The starting design is a nanobody directed at RimM, a bacterial ribosome maturation factor. It sits against the target's C-terminal region, touching it with all three CDRs and part of the framework.

Target sequence: MQKREETHEENHYVVIGKILDTYGLGGGLKLQAYLDRKRWKGIRRVYLKRRGGPYVPFELESLKAHGKDQLIVKFAGFDSLEKVKGFKGAKVFLPRKELPSKKRGEYYYFELEGLEVITESGKPLGKVSGVVEQKPYDLLEIDGGKTYIPFVKELVKDVNIEGRKLVVSNILSEL

Starting nanobody: DVQLQASGGGSVQAGGSLRLSCVASQNTLSFYWMGWYRQVPGSQRERVALIKKDIGIYAGSVEGRFTISRDNAKNSIYLQMNNLKPEDSAVYYCRAKRDRSYWGQGTQVTVSS

Predicted structure:
């Protein structure tokens, strides 16, 4: 059935946060950020989606840091508690093409999953099965946790999203 | 030419801990991947843990149990091995790698049930 293929729109949106609760009486919303909060500065519009419904755009009027990994946001035209109380629990999306620019080897979580990992000399090491968020650097989980590779430039030499490959240092396969 | 001196091996009961040390003859900690490999007779030497600067890499079988660390002032690396299992029994070798590899002598770790 042709309808079982993913649509262009569904492949184009990525979740970037979640509205946790209202904040104050003036239309503020407390938002859990899934992107680095500094990257939100360039975002002018986000999308919310109800189950089964379309992605609905909302213009960001303001945002400010809140706690460790949260933001207080306001949507243009939504200036009271009554107008925004229904937003609690909503997931916040961007189209993939509107994601903030990547810098210094930054990649979105979904871009890394499924990449085939090879060494600089071409030896296969498995596929990225996930990303473990931790400090001071994230770990790439390989083949369901058979090994973990720090996501740092000393080890990750090239990321080819279109070619579905990730090149790593030979140190990971050498004796 | 880099010379490596490993120490800290021994015998311990399962669930116990050991700490391996490796001292390098030259300043290697900033420029080399330093680390530990182990070998059971009849098998290939396998990577246990590597460190360069603040970056540590672990074999999946030791993740969460072993910690590699460094002390720049002593030009040394360490392997803290906790919750040891009989499967961890092996000769452990220290390595320094940049363009070529330098190896220390082995130190035996034996874990009894």
């Amino acid at each position: 059935m042709q309808k079982r293929e993913e649509t262009h729109e569904e492949n184009h949106y990525v979740v970037i946060g979640k509205i946790l609760d209202t904040y104050g009486l003036g239309g503020g919303l407390k938002l859990q950020a899934y992107l680095d909060r500094k990257r939100w500065k360039g975002i002018r519009r986000v999308y919310l989606k109800r189950r089964g419904g379309p992605y609905v755009p909302f213009e960001l009027e303001s945002l400010k840091a809140h706690g460790k990994d949260q933001l207080i946001v306001k949507f243009a035209g939504f200036d009271s508690l009554e107008k925004v109380k229904g937003f609690k629990g909503a997931k916040v999306f961007l189209p993939r093409k509107e994601l903030p620019s990547k810098k210094r080897g930054e990649y979105y979580y979904f871009e890394l999953e499924g990449l085939e990992v090879i060494t600089e000399s071409g030896k296969p090491l498995g596929k990225v099965s996930g990303v473990v968020e931790q400090k001071p650097y994230d770990l790439l989980e390989i083949d369901g946790g058979k090994t973990y590779i720090p996501f740092v430039k000393e080890l990750v030499k090239d990321v080819n999203i279109e070619g579905r490959k990730l090149v790593v240092s030979n140190i990971l396969s050498e004796l | 030419d880099v010379q490596l001196q490993a120490s800290g091996g021994g015998s311990v009961q399962a669930g116990g801990s050991l700490r391996l040390s490796c001292v390098a003859s030259q300043n290697t900690l900033s420029f080399y991947w330093m680390g530990w490999y182990r070998q059971v007779p009849g098998s290939q030497r396998e990577r246990v843990a590597l460190i360069k600067k603040d970056i540590g890499i672990y074999a999946g079988s030791v993740e969460g149990r072993f910690t590699i660390s460094r002390d720049n002032a002593k030009n040394s690396i360490y392997l803290q091995m906790n919750n040891l299992k009989p499967e961890d029994s092996a000769v452990y070798y220290c390595r320094a790698k940049r363009d070529r590899s330098y190896w220390g002598q082995g130190t035996q770790v034996t874990v009894s049930s």

Residues are numbered sequentially along each chain, not by an antibody scheme. All structures and outcomes here are computed, so binding is a model's prediction and has not been measured.

In CDR2, I55 lies against target Y137, P150, V152 and E154, while I57 touches target P150, L155 and L172. The backbone at binder D54 and G56 hydrogen bonds to target Y137. Binder W33, L50 and K97 meet target I171, and K97 also forms a salt bridge with target E174. Binder Y37, R95 and W103 surround the target's terminal residue, L175. This design is the first incumbent, the best so far. Each variant edits the incumbent and is compared with it.

The variant L50F, in CDR2, is predicted to weaken binding. Leucine rests against target I171, whereas with phenylalanine the model cannot place the nanobody reliably. The larger ring may not fit among its present neighbours. The starting design stays.

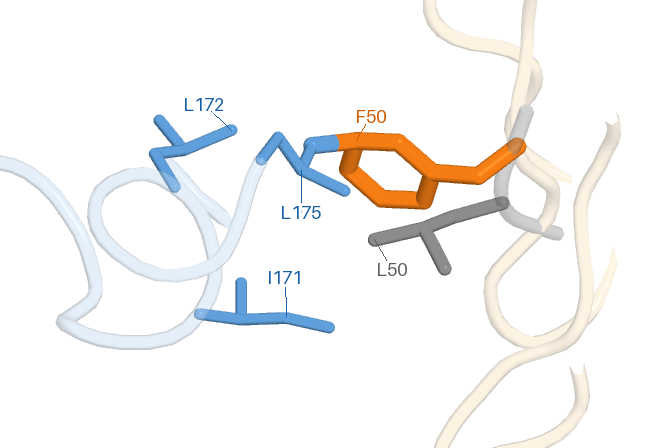
L50F near target I171, L172 and L175, with the old side chain gray, the new one orange and target residues blue. Each close-up shows one of several predicted models, with close polar atoms joined by dashes; a bond that most other predictions lack is treated as absent in the text.

With W33F in CDR1 and L50F and K52V in CDR2, the modelled interface improves. F33 gives up tryptophan's contact with target L155, keeps I171 and adds E174 and L175. F50 moves from target I171 to L175, and V52 touches I171 where lysine had no steady partner. The backbone of binder Y58 also gains a hydrogen bond to target T147. A smaller ring at 33 may make room for a larger one at 50, although no edit can be credited separately. All three are carried forward.

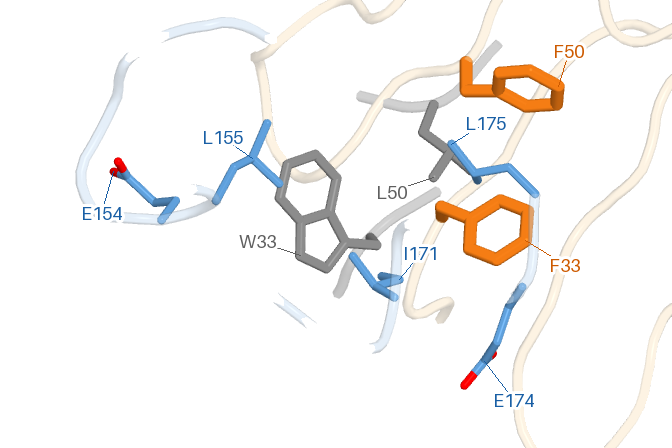
W33F and L50F with target E154, L155, I171, E174 and L175.

Combining D54Y, G56M and Y58W in CDR2 is predicted to diminish binding sharply. In the incumbent, D54 has no steady contact, G56 grazes target Y137 and P150, and Y58 bonds through its backbone to target T147 and Y148. The variant has no dependable pose. Added bulk may disturb this close backbone approach, and the edits are discarded.

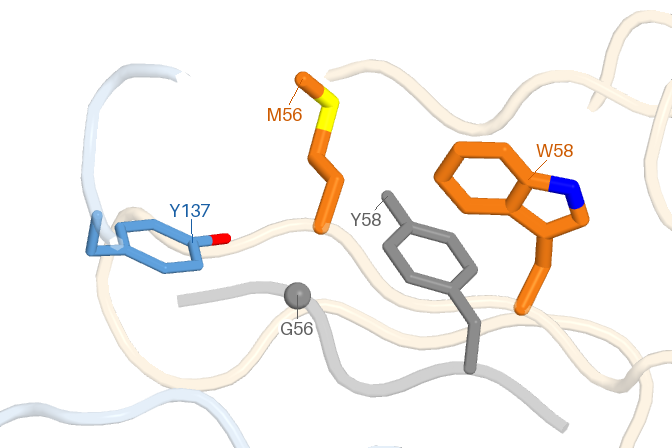
Y58W and G56M beside target Y137.

The variant with Y32E, F50L and I57T ranks lower. E32 in CDR1 leans more fully on target I171 than tyrosine did, but L50 leaves target L175 and only brushes I171. T57 hydrogen bonds to the backbone of target Y148 and keeps P150, while losing L155 and L175. Binder F33 and R47 also stop packing against L175. New polar contacts apparently fail to repay the lost hydrophobic ones, and the incumbent stands.

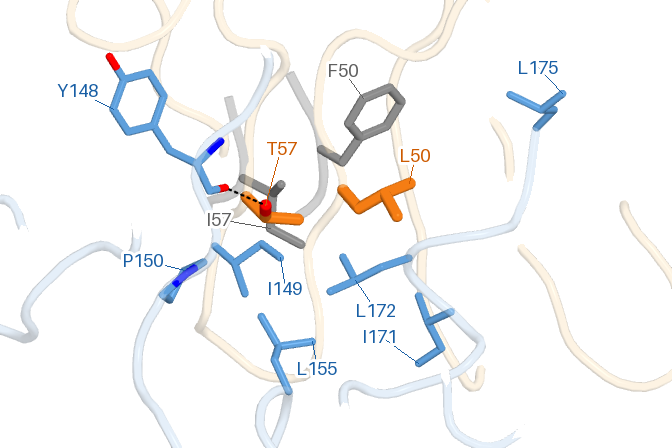
I57T and F50L with target Y148, I149, P150, L155, I171, L172 and L175.

G56F on its own is predicted to bind far worse. Glycine lies lightly against target Y137 and P150, and its replacement leaves no credible model of the complex. Glycine takes little space and allows backbone angles that other residues resist, and either property could matter here. G56 is retained.

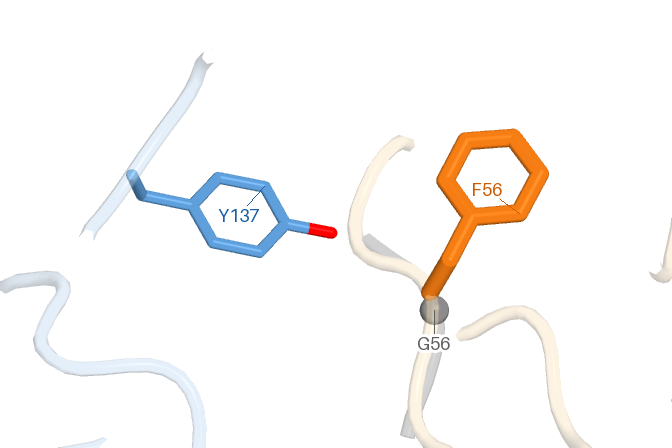
G56F next to target Y137.

When I55V, G56F and I57Y are made together, the modelled interface deteriorates severely. The edits shorten the side chain on target Y137, P150, V152 and E154 and enlarge the one on P150, L155 and L175. No reliable pose emerges. Since G56F is damaging alone, this rejected variant says little about the other two edits.

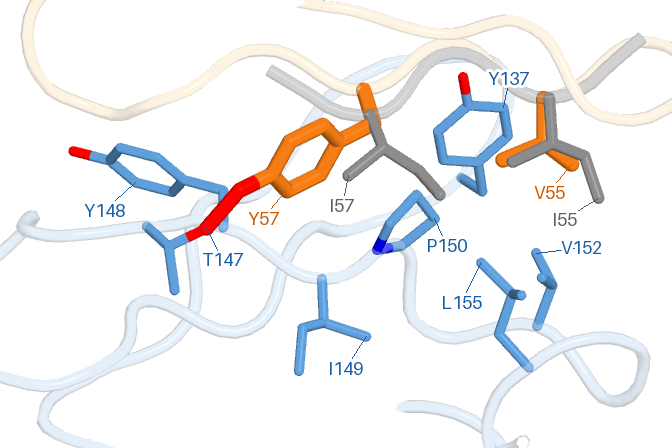
I57Y and I55V with target Y137, T147, Y148, I149, P150, V152 and L155.

A variant carrying D54Y, I57L and the CDR3 edit R95K ranks far lower. D54 has no steady partner to lose, but leucine changes the branching of the side chain on target P150, L155 and L175, and lysine replaces an arginine that now bonds to the backbone of target E174. The model finds no convincing placement, so the cause is unresolved. None of the edits is kept.

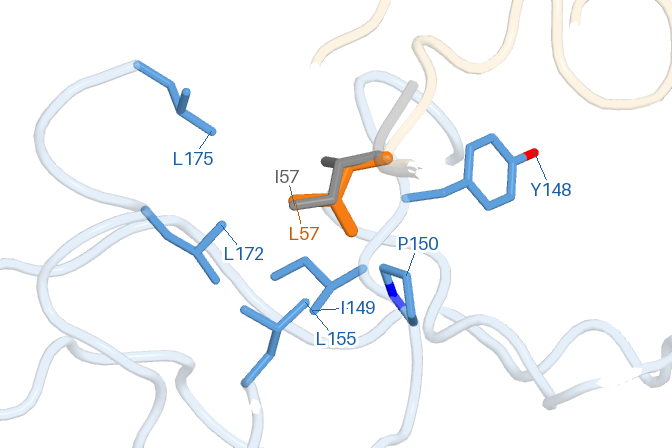
I57L among target Y148, I149, P150, L155, L172 and L175.

The single edit I55F is predicted to boost binding. Phenylalanine meets the same target residues as isoleucine: Y137, P150, V152 and E154. Its broad ring plausibly covers this largely nonpolar patch more completely. Elsewhere, binder V52 gains target L155 and binder Y32 settles onto target I171, though Y58 loses its bond to target T147. This becomes the incumbent.

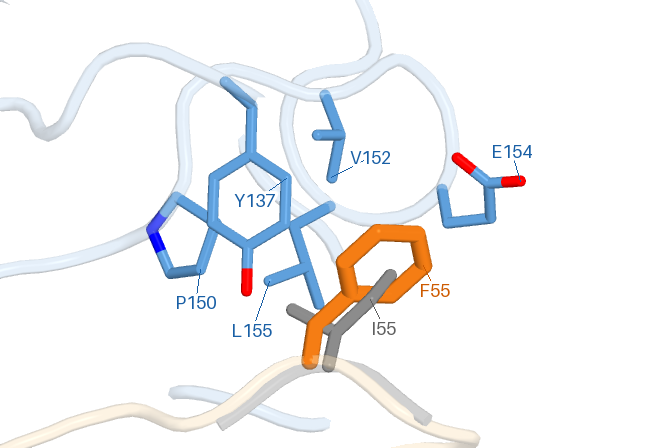
I55F against target Y137, P150, V152, E154 and L155.

The CDR1 edits T28I, S30T and Y32E together rank higher. Positions 28 and 30 make no steady target contact before or after. Position 32 trades packing on target I171 for a negative charge near target E174, which would ordinarily be unfavorable. The contacts do not explain the gain, but all three edits pass into the incumbent.

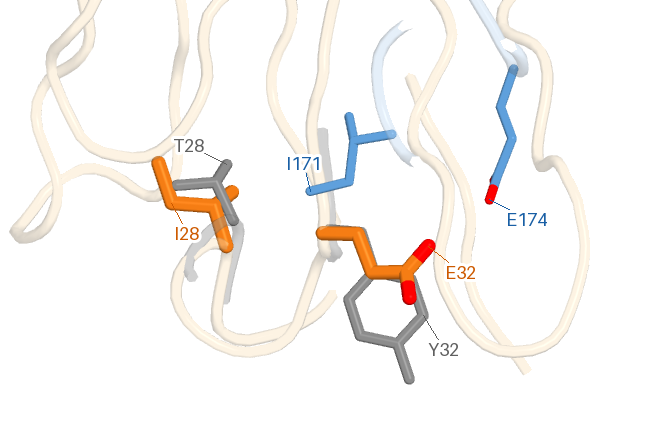
Y32E and T28I with target I171 and E174.

F50Y, K53I and G56D, all in CDR2, are together predicted to weaken binding greatly. Before the edits, F50 rests on target L175, K53 skims target E154, and the G56 backbone bonds to target Y137. Afterwards the pose is too uncertain to read. Losing the glycine is one likely cause, though not an isolated one, and the incumbent is unchanged.

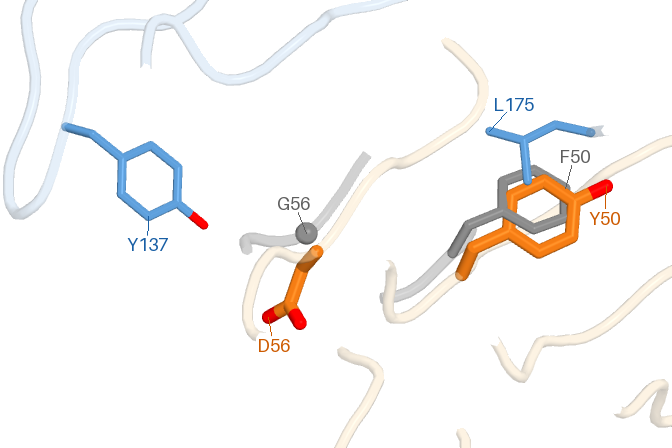
G56D and F50Y with target Y137 and L175.

The combination E32Y, G56F and I57Y is predicted to bind much worse. It removes the like charge near target E174, but also puts rings in place of the glycine at target Y137 and the isoleucine that now spans target P150, L155, L172 and L175. Again there is no trustworthy pose, consistent with the earlier G56F results. The variant is dropped.

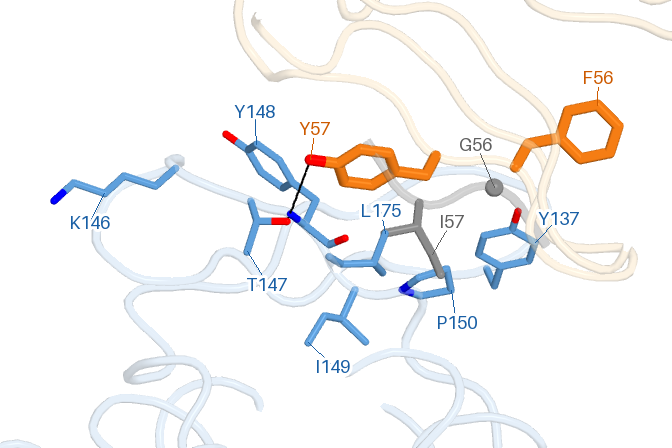
I57Y and G56F with target Y137, K146, T147, Y148, I149, P150 and L175.

With V52A, F55L and K97R, the modelled interface deteriorates markedly. A52 loses target L155 and scarcely reaches I171. L55 keeps target Y137 and V152 and adds L155, but releases P150 and E154. R97 fails to maintain lysine's salt bridge with target E174, although binder R95 forms one instead. Thinner hydrophobic packing is a reasonable explanation, with the blame impossible to divide. The incumbent remains.

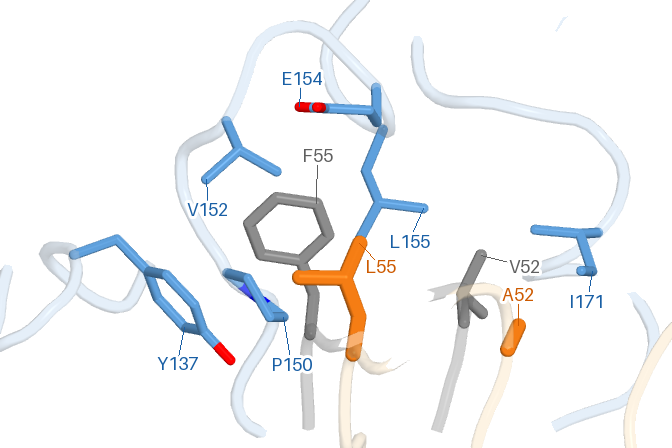
F55L and V52A with target Y137, P150, V152, E154, L155 and I171.

The reversion F55I is predicted to diminish binding. Isoleucine holds target P150 and E154 but no longer reaches Y137 or V152. Binder V52 also loses target L155, and I57 loses target L172. This agrees with the forward edit and suggests that the ring helps seat its neighbours too. F55 stays.

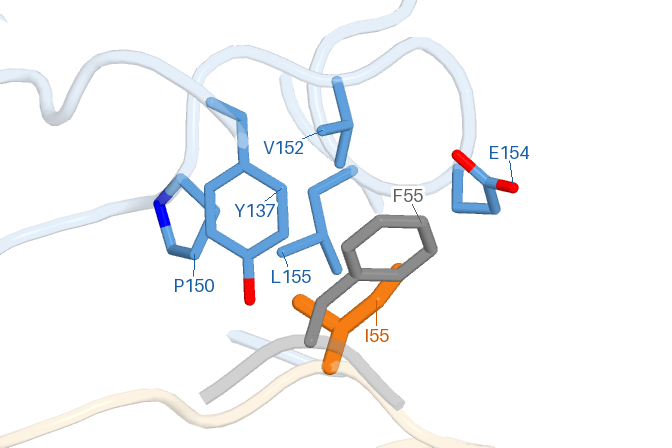
F55I with target Y137, P150, V152, E154 and L155.

F50Y alone ranks far lower. Tyrosine still touches target L175, but binder F33 loses that contact, and R95 exchanges its bond to the backbone of target E174 for a salt bridge. The only chemical addition is a hydroxyl, which may be costly to bury and may disturb the packing around L175. F50 is kept.

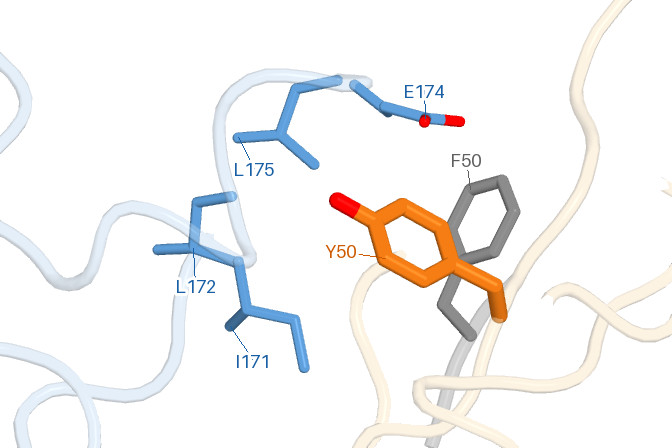
F50Y with target I171, L172, E174 and L175.

The aromatic set F55W, G56Y and I57F is predicted to weaken binding considerably. W55 exchanges target P150 for L155, Y56 preserves the backbone bond to target Y137, and F57 adds target I149 to isoleucine's contacts. However, binder Y58 loses its backbone pairing with target Y148, and framework E63 leaves target L139. The rings may push this edge of the nanobody out of position. They are not adopted.

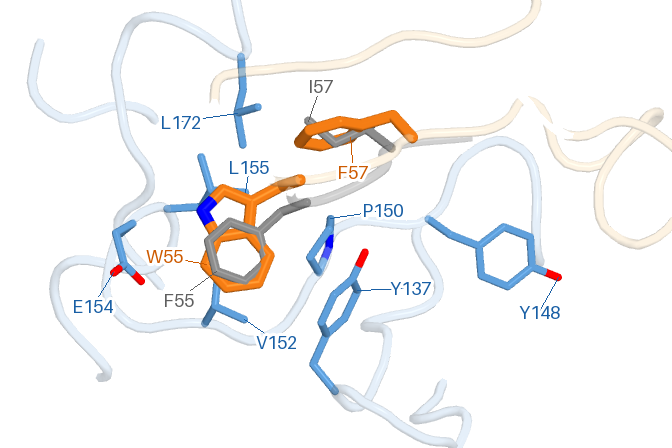
I57F and F55W with target Y137, Y148, P150, V152, E154, L155 and L172.

The edit Y58T is predicted to bind far worse. Threonine retains the backbone pairing with target Y148 and adds a backbone bond to target T147, while binder E63 loses target L139. These small changes hardly account for so large a drop. The tyrosine ring may support the local structure, and it is retained.

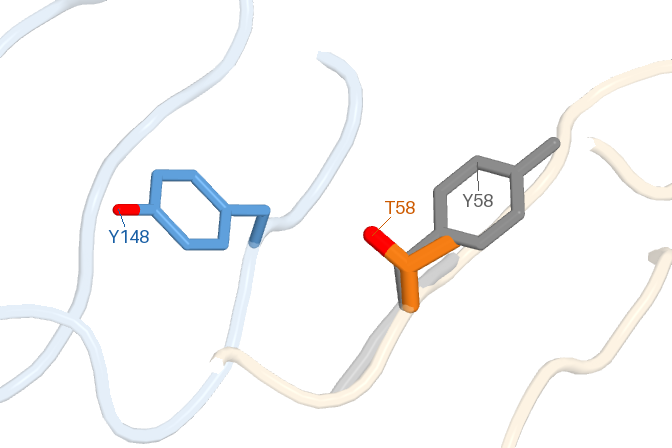
Y58T beside target Y148.

The best design is therefore the incumbent carrying T28I, S30T, Y32E, W33F, L50F, K52V and I55F. It ranks far higher than the start, and its interface is predicted with confidence.

Final nanobody: DVQLQASGGGSVQAGGSLRLSCVASQNILTFEFMGWYRQVPGSQRERVAFIVKDFGIYAGSVEGRFTISRDNAKNSIYLQMNNLKPEDSAVYYCRAKRDRSYWGQGTQVTVSS

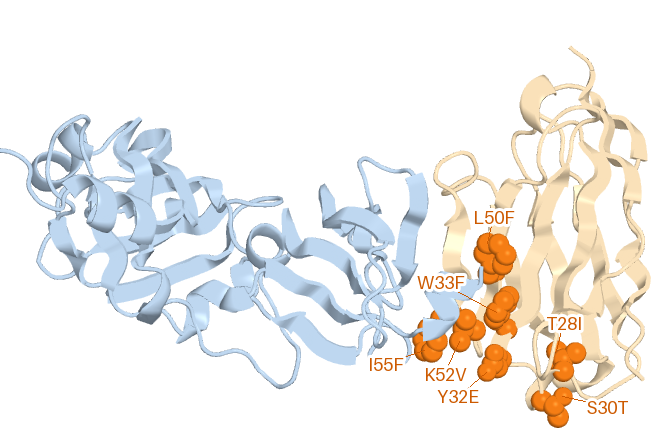
The whole final complex, with the target pale blue, the binder pale orange and side chains that differ from the start as orange spheres.

Against this target, the predictions favor closely fitted hydrophobic side chains on two neighbouring surfaces. On target Y137, P150, V152 and E154, phenylalanine is preferred over isoleucine at binder position 55. Around target L155, I171, L172 and L175, the favored arrangement is F33, F50 and V52, which were gained as a set, together with the original I57.

Polar contacts border this core. Binder G56, Y58 and G60 bond through their backbones to target Y137, Y148 and K146, respectively. Binder R47 and R95 bond to the backbone of the target's last two residues, and K97 pairs with target E174. The predictions favor keeping glycine at 56 and tyrosine at 58, and avoiding a hydroxyl on the ring at 50. Every variant that replaces I57 also ranks lower, though always with other edits present. Neither extra bulk in CDR2 nor an extra hydrogen bond is enough in itself to improve predicted binding.